Changing a nanobody against a DUF192 domain-containing protein

The target, a DUF192 domain-containing protein from an Actinomycetes bacterium: MTKRLVSVASGSVVAGCVREATTALQRSRGLLATPRLIPGECLLISGGFGLRLGASVHTFGMTYPIDVLFCDRRWKVVHRITAMLPNRLSRWVFTARHIVELPAGTVTSGPLEGDRLRLEP

The starting nanobody, numbered sequentially along its chain: DVQLVESGGGLVHPGGSLRLSCAASGRTVSTLDMGWFRQAPGKDREFVAAIYAILGRTYYADSVQGRFTISRDNDKNSVYLQMNSLKPEDTAVYYCAAGEASRILSPTVGFAYWGRGTQVTVSS

Modelled complex:
């Protein structure tokens, strides 16, 4: 079943087709291990993160920009990067439990930091 | 295929120092994410430190920050854990771990290769 990612406050669909990283390789490699996303898709990377350790994301090896959302365990957006260019390294996001990668331009105007998302069946 | 062999463990008094070594074969350590984990009797394995392929970025668990230093030596294809100001709480089997270089830098994700471990005992 294809899930969708929705902003709680606005009801807006952030991504109508959520692809989940289900293997260790997919979780570690992100979009490098999956086909390039089309508009309306996102890649969700969840699980495996330490409760107090968080994560960082980089784009070395990529050839196109992406949008990135970092969410805590309650799906609150705690950090966002719009149009993250190739060859960049994000800050360490201590509370990250969900990382969402989207086509560049998808989240330009939201969701914003502090917004809550919901993953729907 | 990556094999990892830890060494340098032993018995040490509180406040002392040890240096653990992890010799890697099969792959060059600079192309891998490398880490140290530990497991005390009756407890879950816990993250200690990592050195990532990308830019050699390091990360430490809060409990060891400022006391332990992870490093790598590409010429010897090895990773080290310098442990200073050791406490009885540091007593554990220490494991070297390696994973494919990752776009997601996380202390708990992507470590697929593991050594057999080396015992560190800190006691009076």
């Amino acid at each position: 079943m294809t899930k969708r990612l929705v902003s709680v406050a606005s009801g807006s669909v952030v991504a109508g087709c959520v692809r989940e990283a289900t293997t260790a390789l997919q979780r570690s490699r992100g979009l490098l291990a999956t086909p390039r996303l089309i508009p309306g898709e996102c890649l969700l990377i969840s699980g495996g993160f330490g409760l107090r350790l968080g994560a960082s994301v980089h784009t070395f090896g990529m050839t196109y920009p992406i949008d990135v959302l970092f969410c805590d365990r309650r799906w609150k957006v705690v950090h966002r990067i719009t149009a993250m260019l190739p060859n960049r390294l994000s800050r360490w996001v201590f509370t990250a439990r969900h990382i969402v990668e989207l086509p560049a331009g998808t989240v330009t105007s939201g969701p914003l930091e502090g917004d809550r998302l919901r993953l729907e069946p | 295929d990556v094999q990892l062999v830890e060494s340098g463990g032993g018995l040490v008094h509180p406040g002392g120092s040890l240096r653990l070594s992890c010799a890697a074969s099969g792959r060059t350590v600079s192309t891998l994410d490398m880490g140290w984990f530990r497991q005390a009797p009756g407890k879950d394995r816990e993250f200690v430190a990592a050195i990532y392929a990308i830019l050699g970025r390091t990360y430490y668990a809060d409990s060891v920050q400022g006391r332990f230093t992870i490093s790598r030596d590409n010429d010897k294809n090895s990773v080290y854990l310098q442990m200073n100001s050791l406490k009885p709480e540091d007593t554990a089997v220490y494991y070297c771990a390696a994973g494919e270089a990752s776009r997601i830098l996380s202390p708990t994700v992507g470590f697929a290769y593991w050594g057999r471990g080396t015992q560190v005992t800190v006691s009076s």

All structures and binding effects described here are computed, not measured.

1. The first mutant combines Y59V and P107F. The binder's Y59, in CDR2, hydrogen-bonds to the backbone of target L53, and both it and P107, in CDR3, rest against target L53 and W92. Relative to the starting design, the pair is predicted to destabilize the complex. No reliable binding pose emerges. Valine cannot make the side-chain hydrogen bond, and phenylalanine gives up proline's rigidity, so either could be responsible.

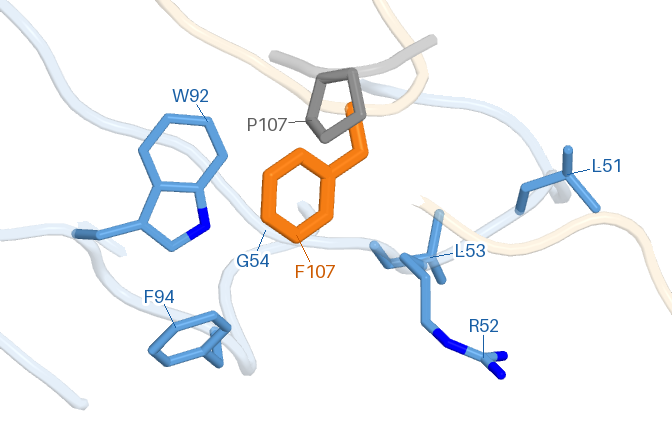
P107F is shown near target L53 and W92, with the old side chain gray, the new one orange and target residues blue. Throughout, dashed lines are the polar contacts of just the one model drawn; some don't hold up in repeat predictions, and the text doesn't count them.

2. S102D and S106V both alter CDR3. The binder's S102 lies against target S28, hydrogen-bonding to its backbone, while S106 touches target F49. The changes are predicted to destabilize the complex, and the mutant cannot be placed with confidence. Aspartate may be a poor partner for a backbone carbonyl, or branched valine may restrict the loop. The starting design remains the running best.

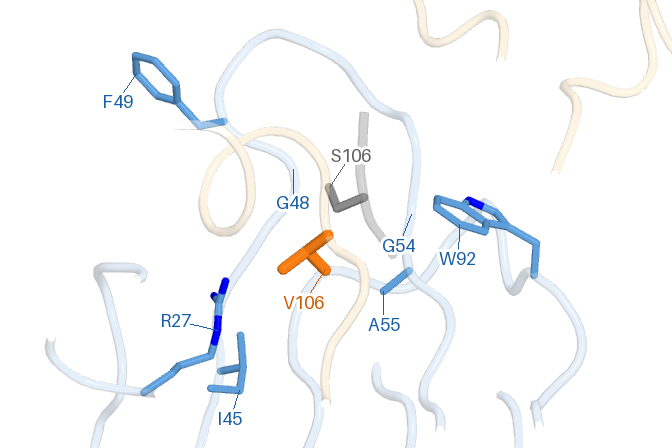
S106V is shown with target G48, F49 and G54.

3. R103S and I104Q replace neighbors in CDR3. The binder's R103 forms a salt bridge with target E101, hydrogen-bonds to the backbone at S28 and H58, and contacts R29, L32 and M62. Binder I104 sits among target S28, I45, F49, V57 and I99. Together they are predicted to destabilize the complex. The pose becomes uncertain, plausibly because a charge pair and a hydrophobic anchor are removed at once.

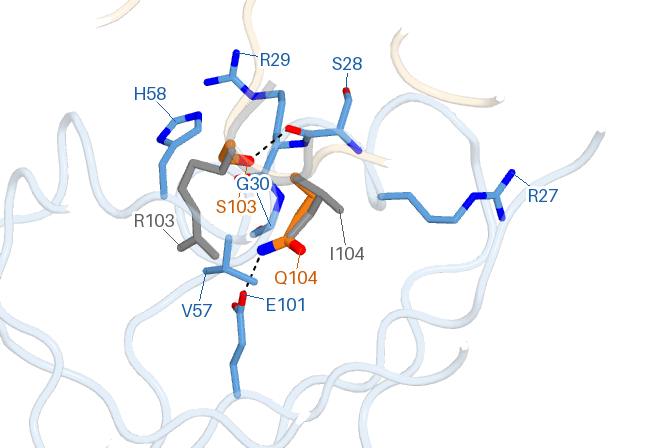
R103S and I104Q are shown among target S28, R29, V57, H58 and E101.

4. R103K swaps the binder arginine that pairs with target E101 for lysine, and S106F puts an aromatic ring where serine touches target F49. This mutant is predicted to destabilize the complex, with no dependable pose. Lysine keeps the charge but lacks arginine's flat, branched array of hydrogen-bond donors. That may matter, although the bulk of phenylalanine could equally explain the result.

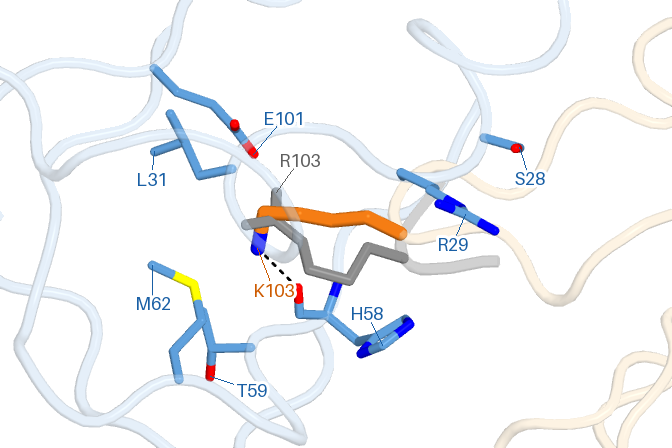
R103K is shown with target R29, H58, M62 and E101.

5. R57F and L105R come next. In CDR2, the binder's R57 hydrogen-bonds to target S56 and the backbone of S90, and lies along L89 and W92. In CDR3, L105 pairs its backbone with target S56 and contacts H58 and W92. The combination is predicted to destabilize the complex. Its binding mode is unresolved, but phenylalanine cannot supply arginine's hydrogen bonds, and a charge may be unwelcome in leucine's partly aromatic surroundings.

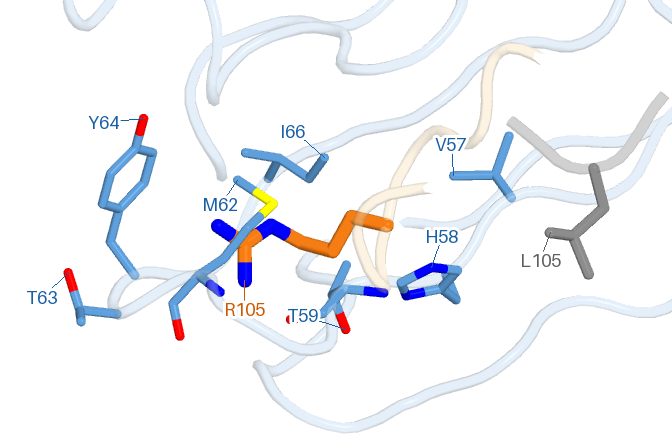
L105R is shown near target V57, H58 and M62, with the mutant laid onto the earlier design's pose.

6. S102Q lengthens the binder residue that touches target S28 and hydrogen-bonds to its backbone. The predicted stability of the complex is essentially unchanged. Glutamine loses that bond but keeps the contact with S28 and a main-chain hydrogen bond to target H58, suggesting that the serine hydroxyl is dispensable. The change is not carried forward.

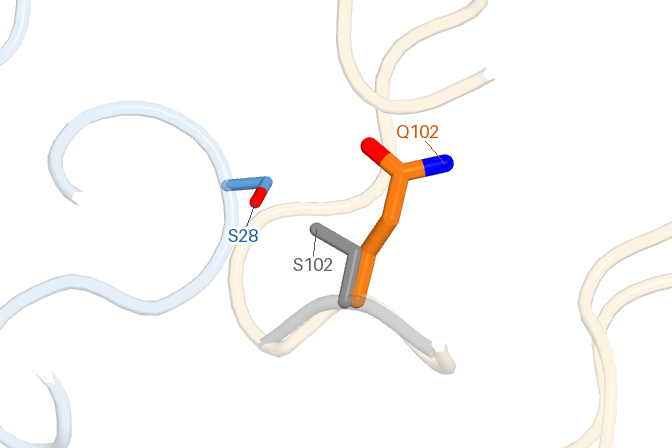
S102Q is shown beside target S28.

7. I54F and Y59G both fall in CDR2, where the binder's I54 meets target H58 and F60, and Y59 meets target L53 and W92. They are predicted to destabilize the complex relative to the running best, and no convincing pose is found. Phenylalanine may crowd the target's rings, while glycine removes all side-chain contact and may loosen the binder's backbone.

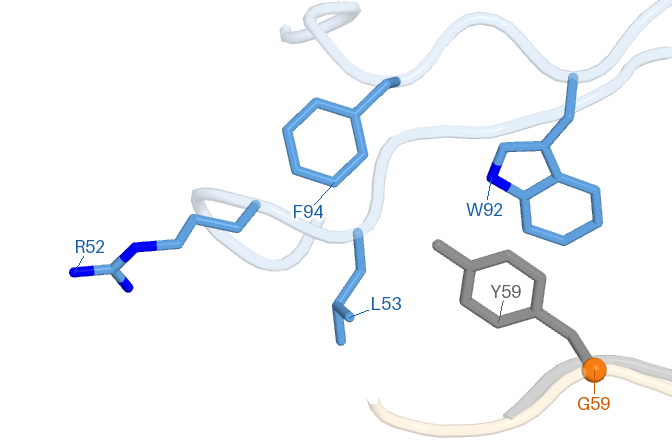
Y59G is shown near target L53, W92 and F94, with the mutant laid onto the earlier design's pose.

8. R103L replaces the binder's salt-bridge partner for target E101, and P107Y replaces the proline against target L53 and W92. This pairing is predicted to destabilize the complex. Without a trustworthy pose the cause is open: leucine cannot pair with glutamate, and tyrosine may not fit the space or hold the turn that proline does.

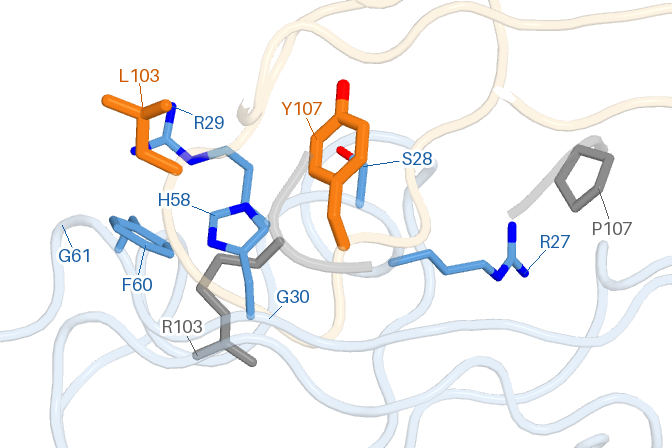
R103L and P107Y are shown with target S28, R29, H58 and F60, with the mutant laid onto the earlier design's pose.

9. R103I changes the same arginine opposite target E101, this time alongside T108I. The binder's T108, in CDR3, hydrogen-bonds to the backbone of target G48. The mutant is predicted to destabilize the complex, and its placement is uncertain. Both positions lose their polar groups, which suggests that added hydrophobicity does not make up for those interactions.

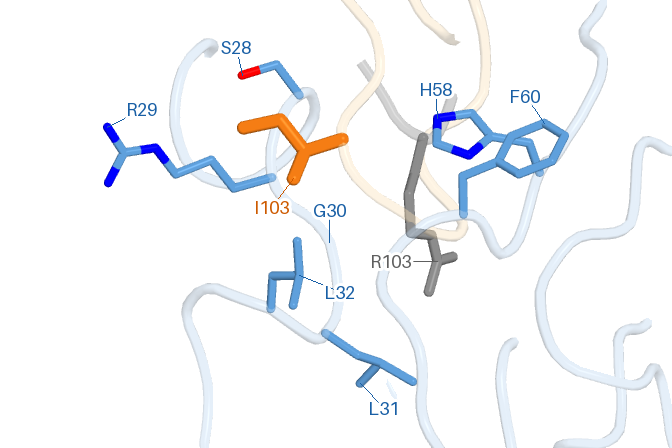
R103I is shown with target S28, R29, L32 and H58.

10. I104D puts an acid in place of the binder isoleucine surrounded by target I45, F49, V57 and I99. On its own, it is predicted to destabilize the complex. No firm pose is obtained. The likely reason is the cost of burying a short, charged side chain in a largely nonpolar pocket, possibly worsened by the nearby target E101.

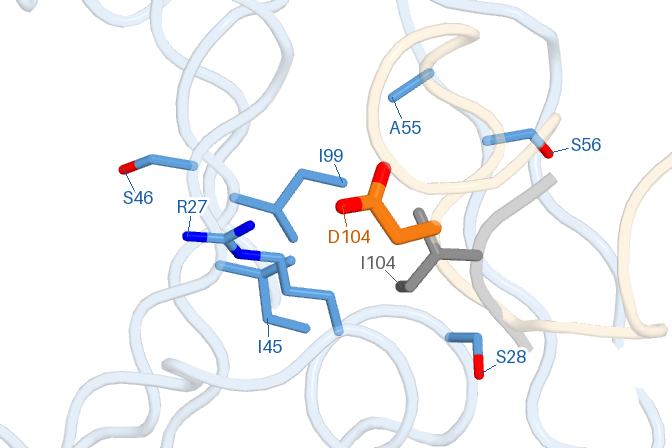
I104D is shown with target S28, I45 and I99.

11. S106N exchanges the binder serine against target F49 for asparagine. This change is predicted to stabilize the complex, and the mutant becomes the running best. N106 contacts target L51 and hydrogen-bonds to the backbone of G54. Elsewhere, binder R103 gains contact with target T59, while T108 loses its bond to target G48. A small amide probably suits the exposed backbone of this glycine-rich loop, which the valine and phenylalanine tried earlier could not hydrogen-bond to with their side chains.

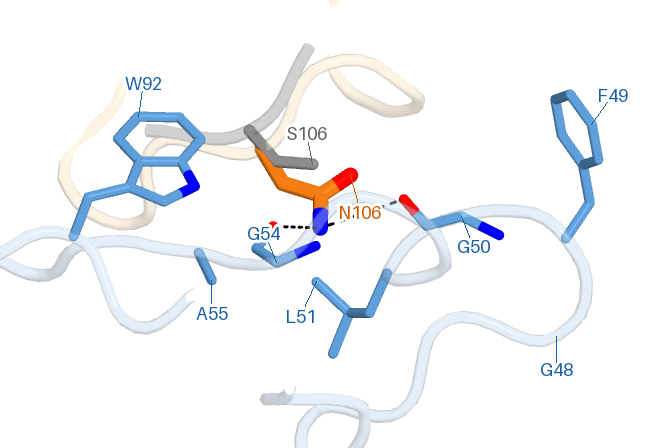
S106N is shown with target F49, L51 and G54.

12. Y52H alters the CDR2 tyrosine that leans on target W92. Compared with the new running best, it is predicted to destabilize the complex severely. The mutant has no credible pose. Histidine is smaller and more polar, so it may cover the tryptophan less well or fail to support the binder's neighboring loops.

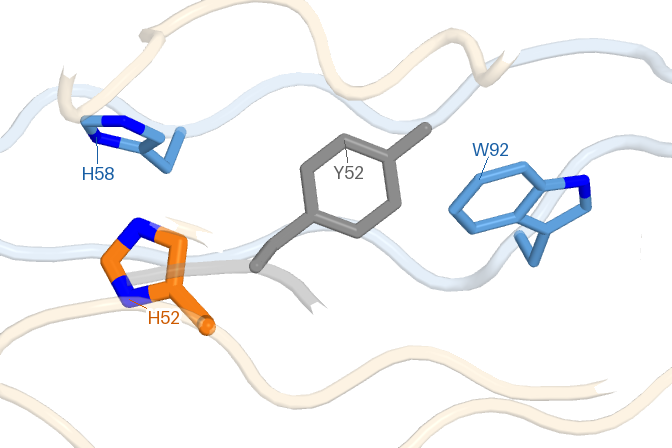
Y52H is shown with target H58 and W92.

13. R103N is paired with T108I. In the running best, the binder's R103 still bridges to target E101 and also bonds to the backbone of R29, while T108 touches target F49. The predicted result is a strongly destabilized complex, with no clear pose. Asparagine is neutral and probably too short to reach arginine's partners. Every mutant lacking R103 has fared worse, though each carries a second change.

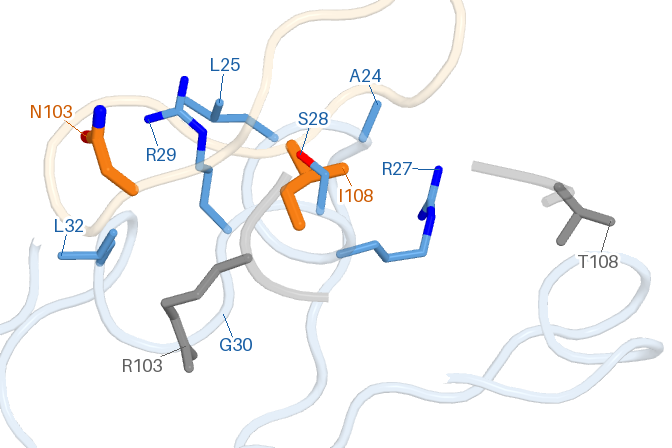
R103N and T108I are shown with target R27, S28, R29 and L32, with the mutant laid onto the earlier design's pose.

14. I54V and T108S each trim a methyl group, from the binder residue against target H58 and F60 and from the one against target F49. Jointly they are predicted to stabilize the complex, and both enter the running best. V54 keeps isoleucine's contacts, and S108 hydrogen-bonds to the backbone of target G48. Binder L55 now reaches target F60, though N106 loses its bond to target G54. Smaller side chains may let the loops settle closer, but neither change can be credited alone.

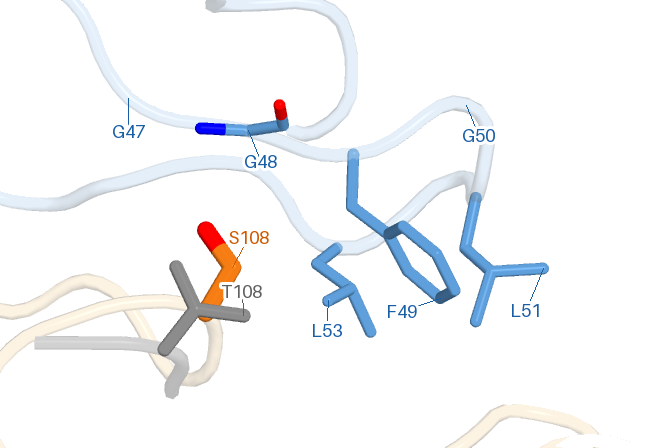
T108S is shown with target G48, F49 and G50.

15. Y59Q and I104Y remove one tyrosine and add another. Here the binder's Y59 bonds to the backbone of target L53 and contacts L53, W92 and F94, while I104 touches target S28 and V57. The mutant is predicted to stabilize the complex and becomes the running best. Q59 retains the L53 bond and the W92 contact. Y104 gives up a backbone bond to target S28 but spreads across R27, S28, G30, I45, V57 and I99, and hydrogen-bonds to E101. Binder S102 regains its bond to target S28, while R103 loses its bond to R29 and P107 leaves W92. Tyrosine plausibly fills the pocket while satisfying its polar edge, although Q59 may also contribute.

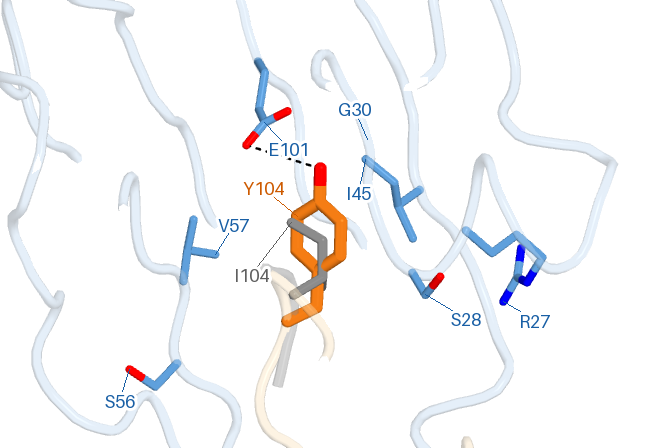
I104Y is shown with target S28, I45, V57 and E101.

16. V54T and R57Y alter CDR2. The binder's V54 contacts target H58, F60 and L89, and R57 hydrogen-bonds to target S56 and S90 while lying along L89 and W92. A large destabilization of the complex is predicted, so neither is kept. T54 touches only F60, Y57 touches only L89, and binder Y52 loses target W92. The loop appears to disengage, perhaps because arginine's hydrogen bonds are gone or because threonine's hydroxyl suits this nonpolar spot poorly.

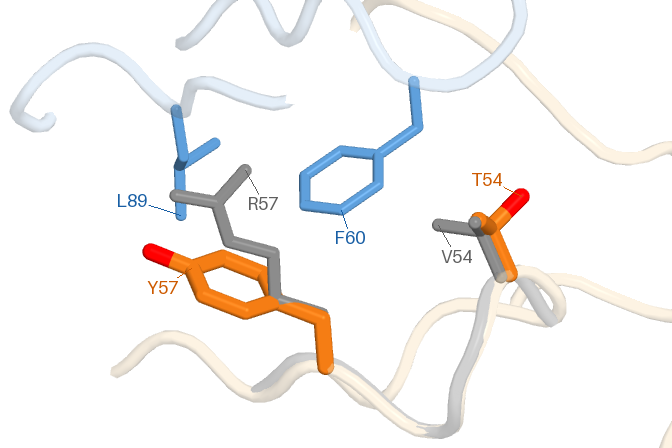
R57Y and V54T are shown with target F60 and L89, with the old binder laid onto the new pose.

17. A101P accompanies S102Q in CDR3. The binder's A101 only grazes target S28, while S102 touches it and bonds to its backbone. The two are predicted to stabilize the complex and are carried forward. P101 just brushes target S28 and R29, and Q102 loses the bond to S28 but keeps its main-chain bond to H58. Binder R103 recovers its bond to target R29 while losing contact with M62, and N106 gains a bond to the backbone of target G50. These contacts do not clearly explain the gain. Proline may stiffen the loop favorably, but S102Q was neutral in a different background, so its share is unknown.

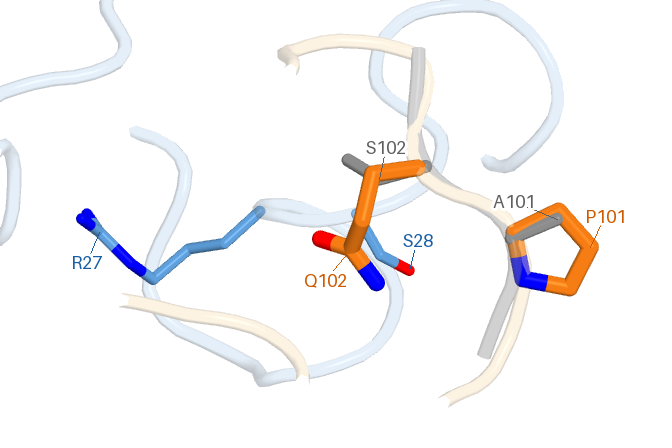
S102Q and A101P are shown with target R27 and S28.

The best design overall carries I54V, Y59Q, A101P, S102Q, I104Y, S106N and T108S. It has a confidently modelled interface and is predicted to form a far more stable complex than the starting design.

Its sequence: DVQLVESGGGLVHPGGSLRLSCAASGRTVSTLDMGWFRQAPGKDREFVAAIYAVLGRTQYADSVQGRFTISRDNDKNSVYLQMNSLKPEDTAVYYCAAGEPQRYLNPSVGFAYWGRGTQVTVSS

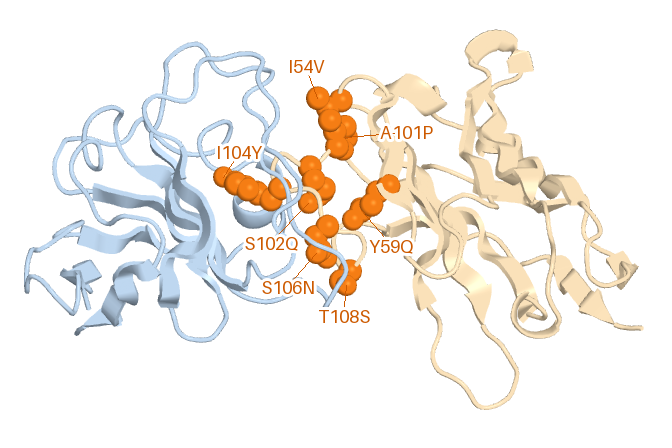
The whole final complex is shown with the target pale blue, the binder pale orange and the side chains that differ from the start as orange spheres.

Against this target, the predictions favor a CDR3 anchored by binder positions 103 to 105. Arginine at 103 pairs with target E101 and bonds to the backbone at R29 and H58. Tyrosine at 104 covers target I45, V57 and I99 while also reaching E101, and leucine at 105 lies against target S56 and W92. Small polar residues, N106 and S108, suit the backbone of the target's glycine-rich loop from G48 to G54, with binder P107 against target L53. Proline at binder position 101 and glutamine at 102 are favored as a pair.

In CDR2, the predictions favor surrounding target W92 with tyrosine at 52, arginine at 57 and, at 59, a side chain such as glutamine that can hydrogen-bond to the backbone of target L53. Binder position 54 does well with a compact hydrophobic residue against target H58 and F60.

The clearest things to avoid are aspartate at binder position 104 and histidine at 52, each predicted to destabilize the complex by itself. Replacing binder R57, R103, L105 or P107, or putting hydrophobic residues at 106 or 108, also looks unfavorable, though that evidence comes only from paired changes.